Side-chain substitutions in a nanobody directed at ribosomal protein uL29

The target is large ribosomal subunit protein uL29 from a Chitinophagales bacterium.

Target sequence: MAKQKLNMKELTTEEIVDKLKEDSSHYTKMKFNHVVTTLENPMTLRRLRRDIARMKTELKARSTAKNIALA

Starting nanobody, numbered sequentially along the chain: QVQLVESGGGLVQAGGSLRLSCAASGFTVSEGNMRWYRQAPGKEREWVAAILRREGRTYYADSVKGRFTISRDNAKNTVYLQMNSLKPEDTAVYYCNVAFPEPGSFGDQYWGQGTQVTVSA

Computed backbone of the complex, before any changes:
Amino acid sequence: MAKQKLNMKELTTEEIVDKLKEDSSHYTKMKFNHVVTTLENPMTLRRLRRDIARMKTELKARSTAKNIALA
Amino acid sequence: QVQLVESGGGLVQAGGSLRLSCAASGFTVSEGNMRWYRQAPGKEREWVAAILRREGRTYYADSVKGRFTISRDNAKNTVYLQMNSLKPEDTAVYYCNVAFPEPGSFGDQYWGQGTQVTVSA
């Protein structure tokens, strides 16, 4: 089977909520356990923070779209 | 090589039940988010159910809640969709899917080939 990149819009709202919880916890653990030089690639933390922000934006957009459809 | 092979589809009368299987190879089913999708003729593919990696939390589309159950057998490396109280509107090709999210990435996904489910009135 061919591998396909998964984008955020292909996740259900429940999957985004679950990933957001997990990634936020992961980010906190990485920051807390980052004792100076534990991580060789600080871009991993930056990418994780960015993706957390993007997931929050997507959840807000879905909530707004639902409210419009209900009106 | 990640592979997903669906089976268990068929023709069933409304009110009946079917159990779909998704046999996985090339990975352990607890490593990924395992999902079922369906696509009815002339409609867009829609998500049906998911069982998430590790702890195996389950989620369902509103249209199937209370009727469908997703489950996972790690020993057989297989995911199931138990479909009860089937309705004609459940008629579709059902696809198994796996997603492998990672920290800092949404990751990759893989699709099975699908199995036909037909529910007659």

None of these binders has been made or assayed, and all structures and binding effects are computed predictions.

The first step combines Leu52→Ser, Pro103→Phe and Gly107→Ser in the binder. Leu52 rests on target Asp18, Pro103 on target His26, and Gly107 forms a backbone hydrogen bond with target Leu6. Predicted binding drops, so the starting design remains the parent, the best design so far. The variant cannot be placed reliably, leaving the cause open.

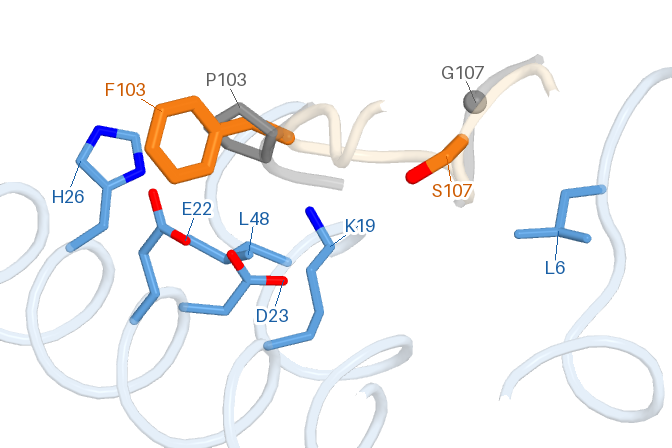
Pro103→Phe and Gly107→Ser near target Leu6, Lys19 and His26, with old side chains gray, new ones orange and target residues blue. These views use one predicted model apiece and draw its polar contacts as dashes; some don't hold up in repeat predictions, and the text doesn't count them.

The next step joins Leu52→Ser with Tyr59→Phe and Pro101→Val, replacing residues that touch target Asp18, Glu14 and Lys19, respectively. Modeling suggests that the binder retains its affinity, though without a trustworthy arrangement of the complex. The parent stays.

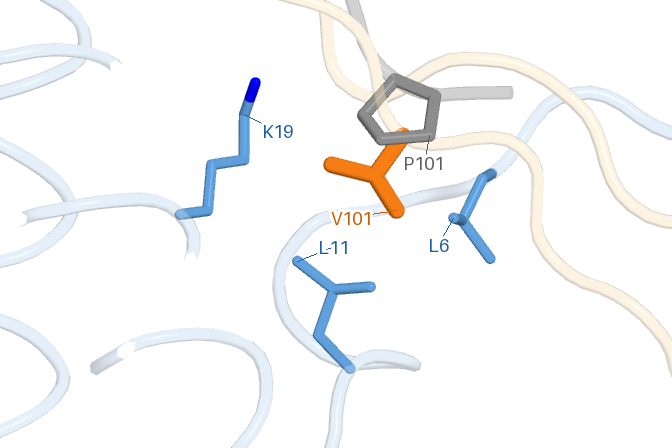
Pro101→Val beside target Leu6, Leu11 and Lys19.

Arg57→Pro alters a residue in the CDR2 loop with no persistent target contact. The predicted hold is essentially unchanged, and the substitution is set aside. Proline makes no lasting contact either, which probably explains the indifference.

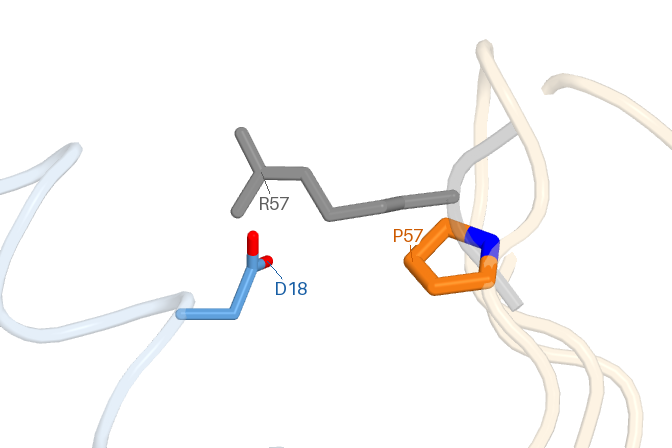
Arg57→Pro with target Asp18.

Leu52→Arg and Glu102→Trp replace the leucine on target Asp18 and a glutamate whose backbone bonds to target Lys19. Judged against the parent, they confer no appreciable change in predicted binding and are not kept. Arg52 adds salt bridges to target Asp18 and Glu22, Trp102 preserves the backbone bond, and binder Phe106 leaves target Leu11. The new charge pairs may only just repay the cost of shedding water.

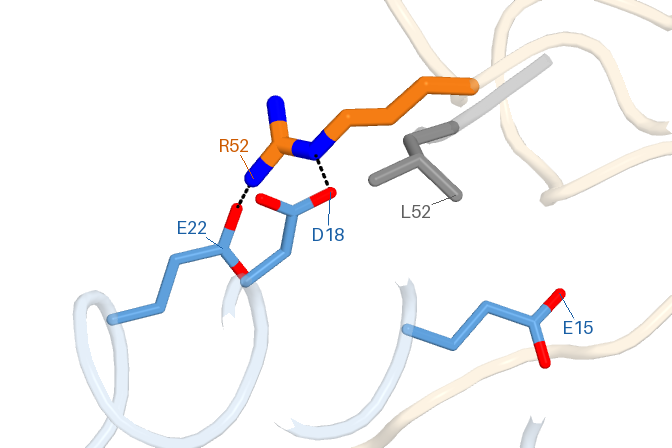
Leu52→Arg among target Glu15, Asp18 and Glu22.

Asp108→Tyr changes a residue in the CDR3 loop that lies against target Lys3. With tyrosine present, the hold is expected to tighten, and this variant becomes the parent. Tyr108 touches the same lysine, so the contacts alone do not explain the gain. Its ring may cover the lysine's hydrocarbon stem better than a short carboxylate can.

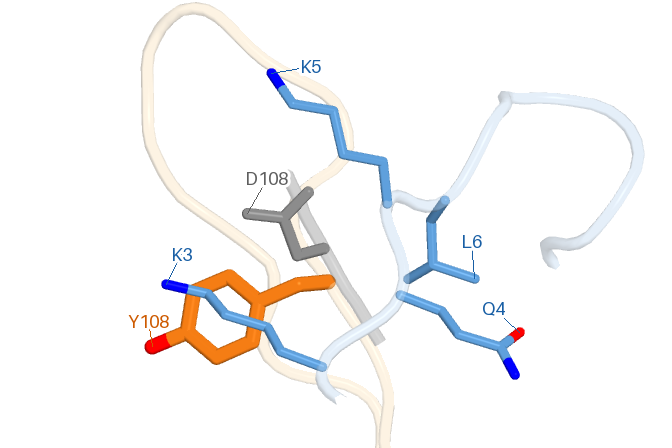
Asp108→Tyr alongside target Lys3 through Leu6.

Arg35→Tyr and Leu52→Phe come next. Arg35, in CDR1, forms a salt bridge with target Glu15 and a hydrogen bond to the backbone of target Glu10, while Leu52 meets target Asp18. Computed binding drops sharply, and the pair is discarded. No dependable structure emerges, but tyrosine cannot supply the positive charge that suits this acidic patch, a plausible source of the loss.

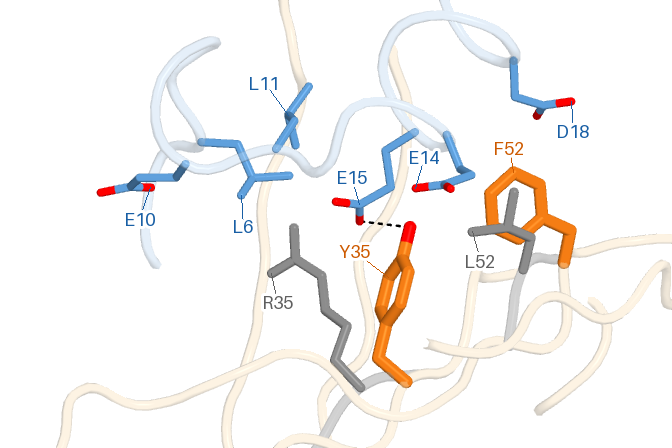
Arg35→Tyr and Leu52→Phe near target Glu10, Glu14, Glu15 and Asp18.

Arg53→Ser and Gly107→Ser replace an arginine now paired with target Asp18 and the glycine bonded to target Leu6. Modeling suggests that the binder loses affinity, and the parent stands. The variant's placement is uncertain. Removing the salt bridge could be responsible, but so could Ser107, which also appears in the weakened variant of the first step.

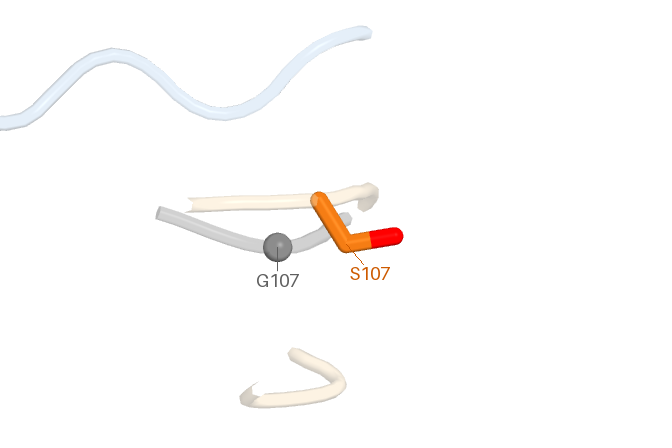
Gly107→Ser, with no target residue near enough to be drawn.

Pro101→Leu and Gly104→Asn alter two marginal contacts: the proline grazes target Lys19, and the glycine brushes target Leu48 and Asp51. With both substitutions, the predicted hold tightens, giving a new parent. Leu101 lies against target Leu11 and Lys19, Asn104 only skims target Asp51, and binder Phe106 trades target Asp51 for target Arg54. Leucine's longer nonpolar reach is a reasonable explanation, although neither substitution is tested alone.

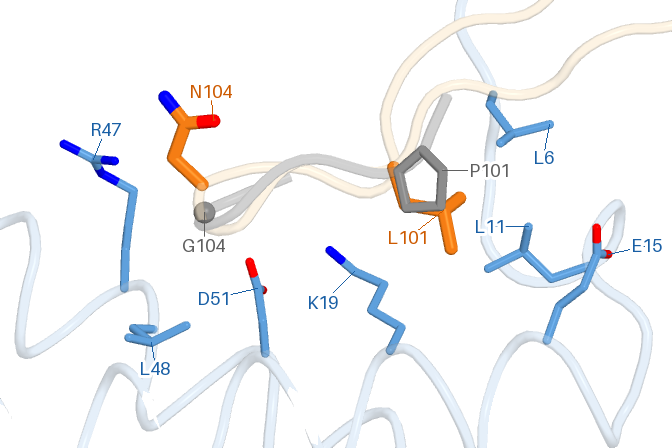
Pro101→Leu and Gly104→Asn with target Leu11, Lys19, Leu48 and Asp51.

Leu52→Phe and Leu101→Gly exchange one leucine on target Asp18 and another on target Leu11 and Lys19. Relative to the parent, they confer little change in modeled binding and are not adopted. Phe52 spreads across target Glu14, Glu15 and Asp18, whereas Gly101 has no stable partner and binder Arg54 loses its salt bridge to target Glu22. Gains and losses may cancel.

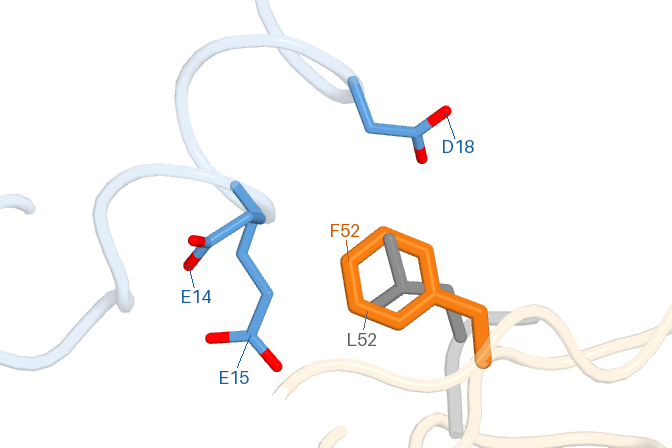
Leu52→Phe beside target Glu14, Glu15 and Asp18.

Glu102→Asp shortens a residue whose backbone bonds to target Lys19. With aspartate in place, the hold is expected to stay about the same, and the parent is retained. The bond survives, as it does with tryptophan, presumably because a main-chain contact asks little of the side chain.

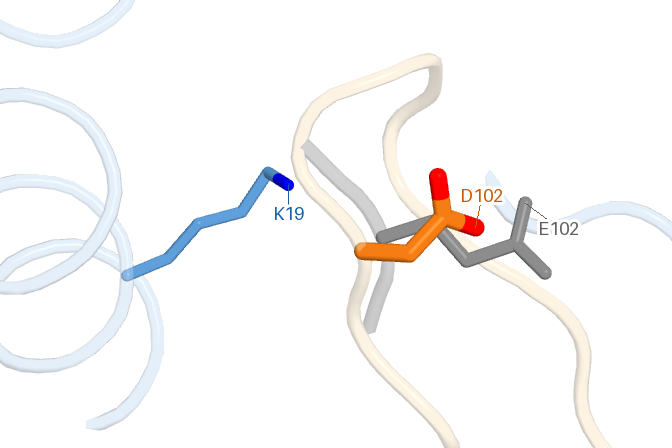
Glu102→Asp next to target Lys19.

Leu52→Phe, Phe106→Trp and Gly107→Met arrive together. In the parent, Leu52 touches target Asp18, Phe106 sits among target Asn7, Met8, Lys19, Arg54 and Met55, and Gly107 bonds to target Leu6. Predicted binding rises, and all three are carried forward. Met107 keeps the backbone bond and adds side-chain contacts with target Leu6, Asn7, Met8, Leu11 and Lys19. Trp106 moves to target Lys5, and Phe52 again covers the three acidic residues. Flexible, nonpolar methionine appears to take over much of the surface vacated by residue 106, though the credit cannot be divided among the three.

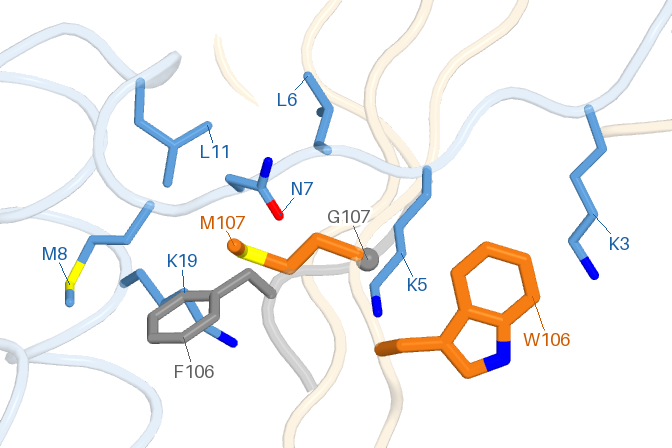
Phe106→Trp and Gly107→Met near target Lys5, Leu6, Met8, Leu11 and Lys19.

Arg35→Pro replaces the binder's salt-bridge partner for target Glu15. Modeling suggests a large loss of affinity, so arginine stays. The variant has no convincing bound position. Both replacements tried here remove the charge, pointing to the salt bridge as important, although proline may also distort the nanobody's backbone.

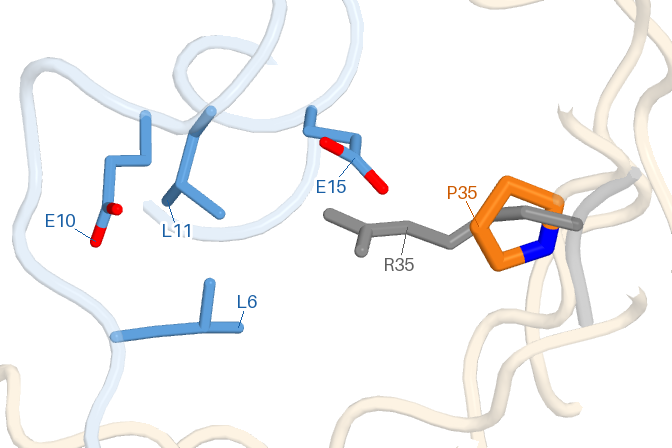
Arg35→Pro, overlaid on the parent's pose, with target Glu10, Leu11 and Glu15.

Asn104→Gly and Met107→Gly restore two starting residues. Asn104 now touches target Thr44, and Met107 covers the patch around target Met8 and Leu11. With the glycines, the computed hold loosens, and the parent is kept. Gly104 forms a backbone hydrogen bond to target Arg47, Gly107 retains only its bond to target Leu6, and binder Trp106 leaves target Lys5. Lost methionine packing is a likely cause, but a contribution from position 104 cannot be excluded.

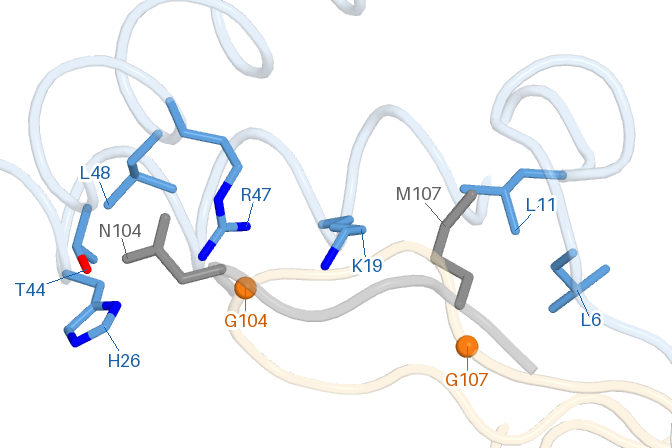
Asn104→Gly and Met107→Gly with target Leu6, Leu11, Thr44 and Arg47.

Phe52→Leu and Asn104→Phe replace the ring spanning target Glu14, Glu15 and Asp18 and the asparagine on target Thr44. Compared with the parent, they confer no clear change in predicted binding and are left behind. Leu52 reaches only target Asp18, while Phe104 meets target His26, Met30, Thr44 and Leu48, and binder Pro103 loses target His26. Packing seems to be redistributed without net benefit.

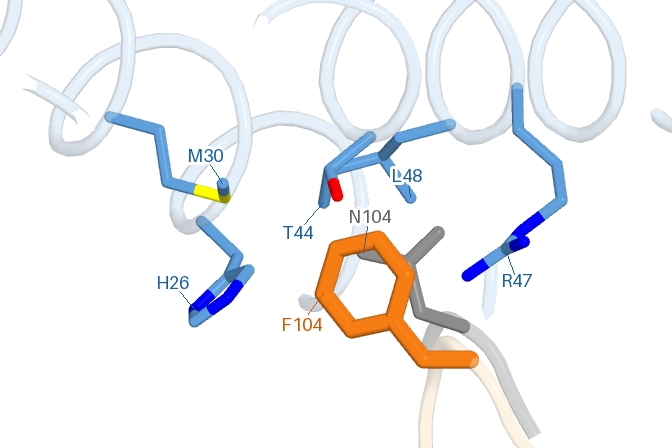
Asn104→Phe among target His26, Met30, Thr44 and Leu48.

Tyr59→Trp enlarges the ring resting on target Glu14. With tryptophan present, the hold is expected to loosen greatly, and tyrosine is retained. Trp59 still touches that glutamate, while binder Arg53 switches from target Asp18 to Glu22. These contacts do not account for so large a loss; the bulkier ring may fit poorly.

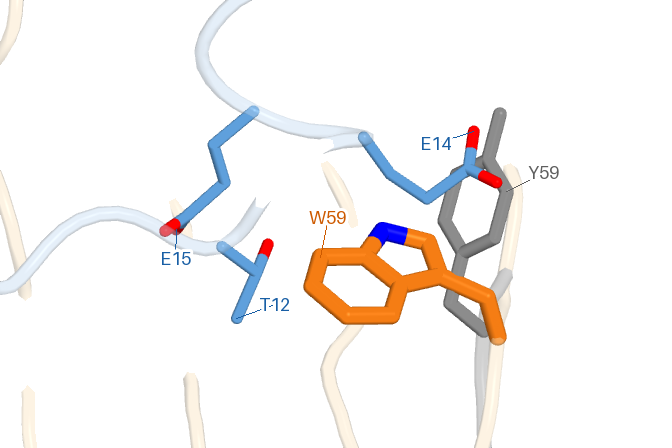
Tyr59→Trp beside target Thr12, Glu14 and Glu15.

Ala99→Pro and Tyr110→Phe change an alanine in faint contact with target Leu6 and a tyrosine lying over target Met1, Ala2 and Lys3. Predicted binding drops steeply, and neither is kept. The complex is too uncertain to interpret. Proline might disturb the base of CDR3, or the tyrosine hydroxyl might matter.

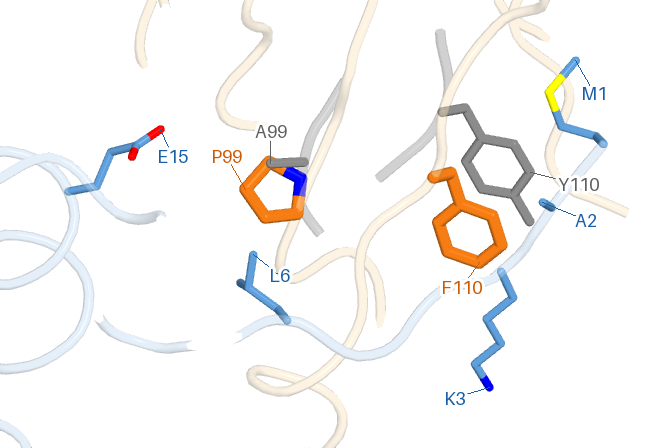
Ala99→Pro and Tyr110→Phe near target Met1, Ala2, Lys3 and Leu6.

The best design overall carries Leu52→Phe, Pro101→Leu, Gly104→Asn, Phe106→Trp, Gly107→Met and Asp108→Tyr. It is predicted to bind far better than the starting nanobody, and its interface is modeled with moderate confidence.

Final sequence: QVQLVESGGGLVQAGGSLRLSCAASGFTVSEGNMRWYRQAPGKEREWVAAIFRREGRTYYADSVKGRFTISRDNAKNTVYLQMNSLKPEDTAVYYCNVAFLEPNSWMYQYWGQGTQVTVSA

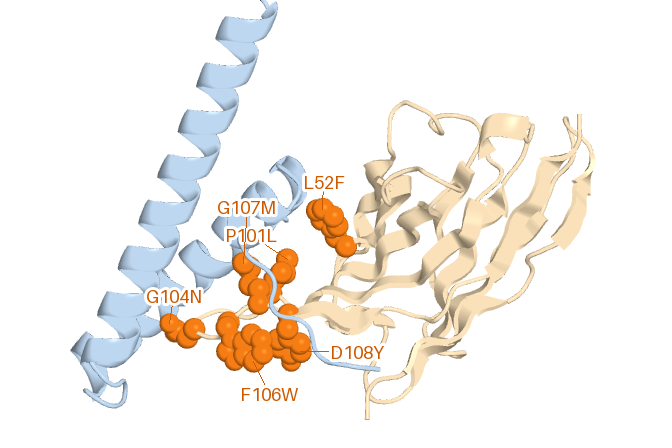
The final complex, with the target pale blue, the binder pale orange and side chains that differ from the start as orange spheres.

The predictions favor a binder that meets the target's acidic helix with positive charge and aromatic rings: Arg35 at target Glu15, Arg53 near target Asp18 and Glu22, and Tyr59 on target Glu14. Along the target's N-terminal loop, they favor backbone pairing through binder positions 107 and 109, with tyrosines at 108 and 110 beside target Lys3. Nonpolar Leu101 and Met107 appear to suit the surface around target Leu11, although only Tyr108 has its predicted benefit isolated. Binder positions 52, 57 and 102 seem permissive. The models disfavor replacing Arg35 and placing tryptophan at 59 and, on evidence from combined substitutions only, serine or a return to glycine at 107 and proline at 99 together with phenylalanine at 110.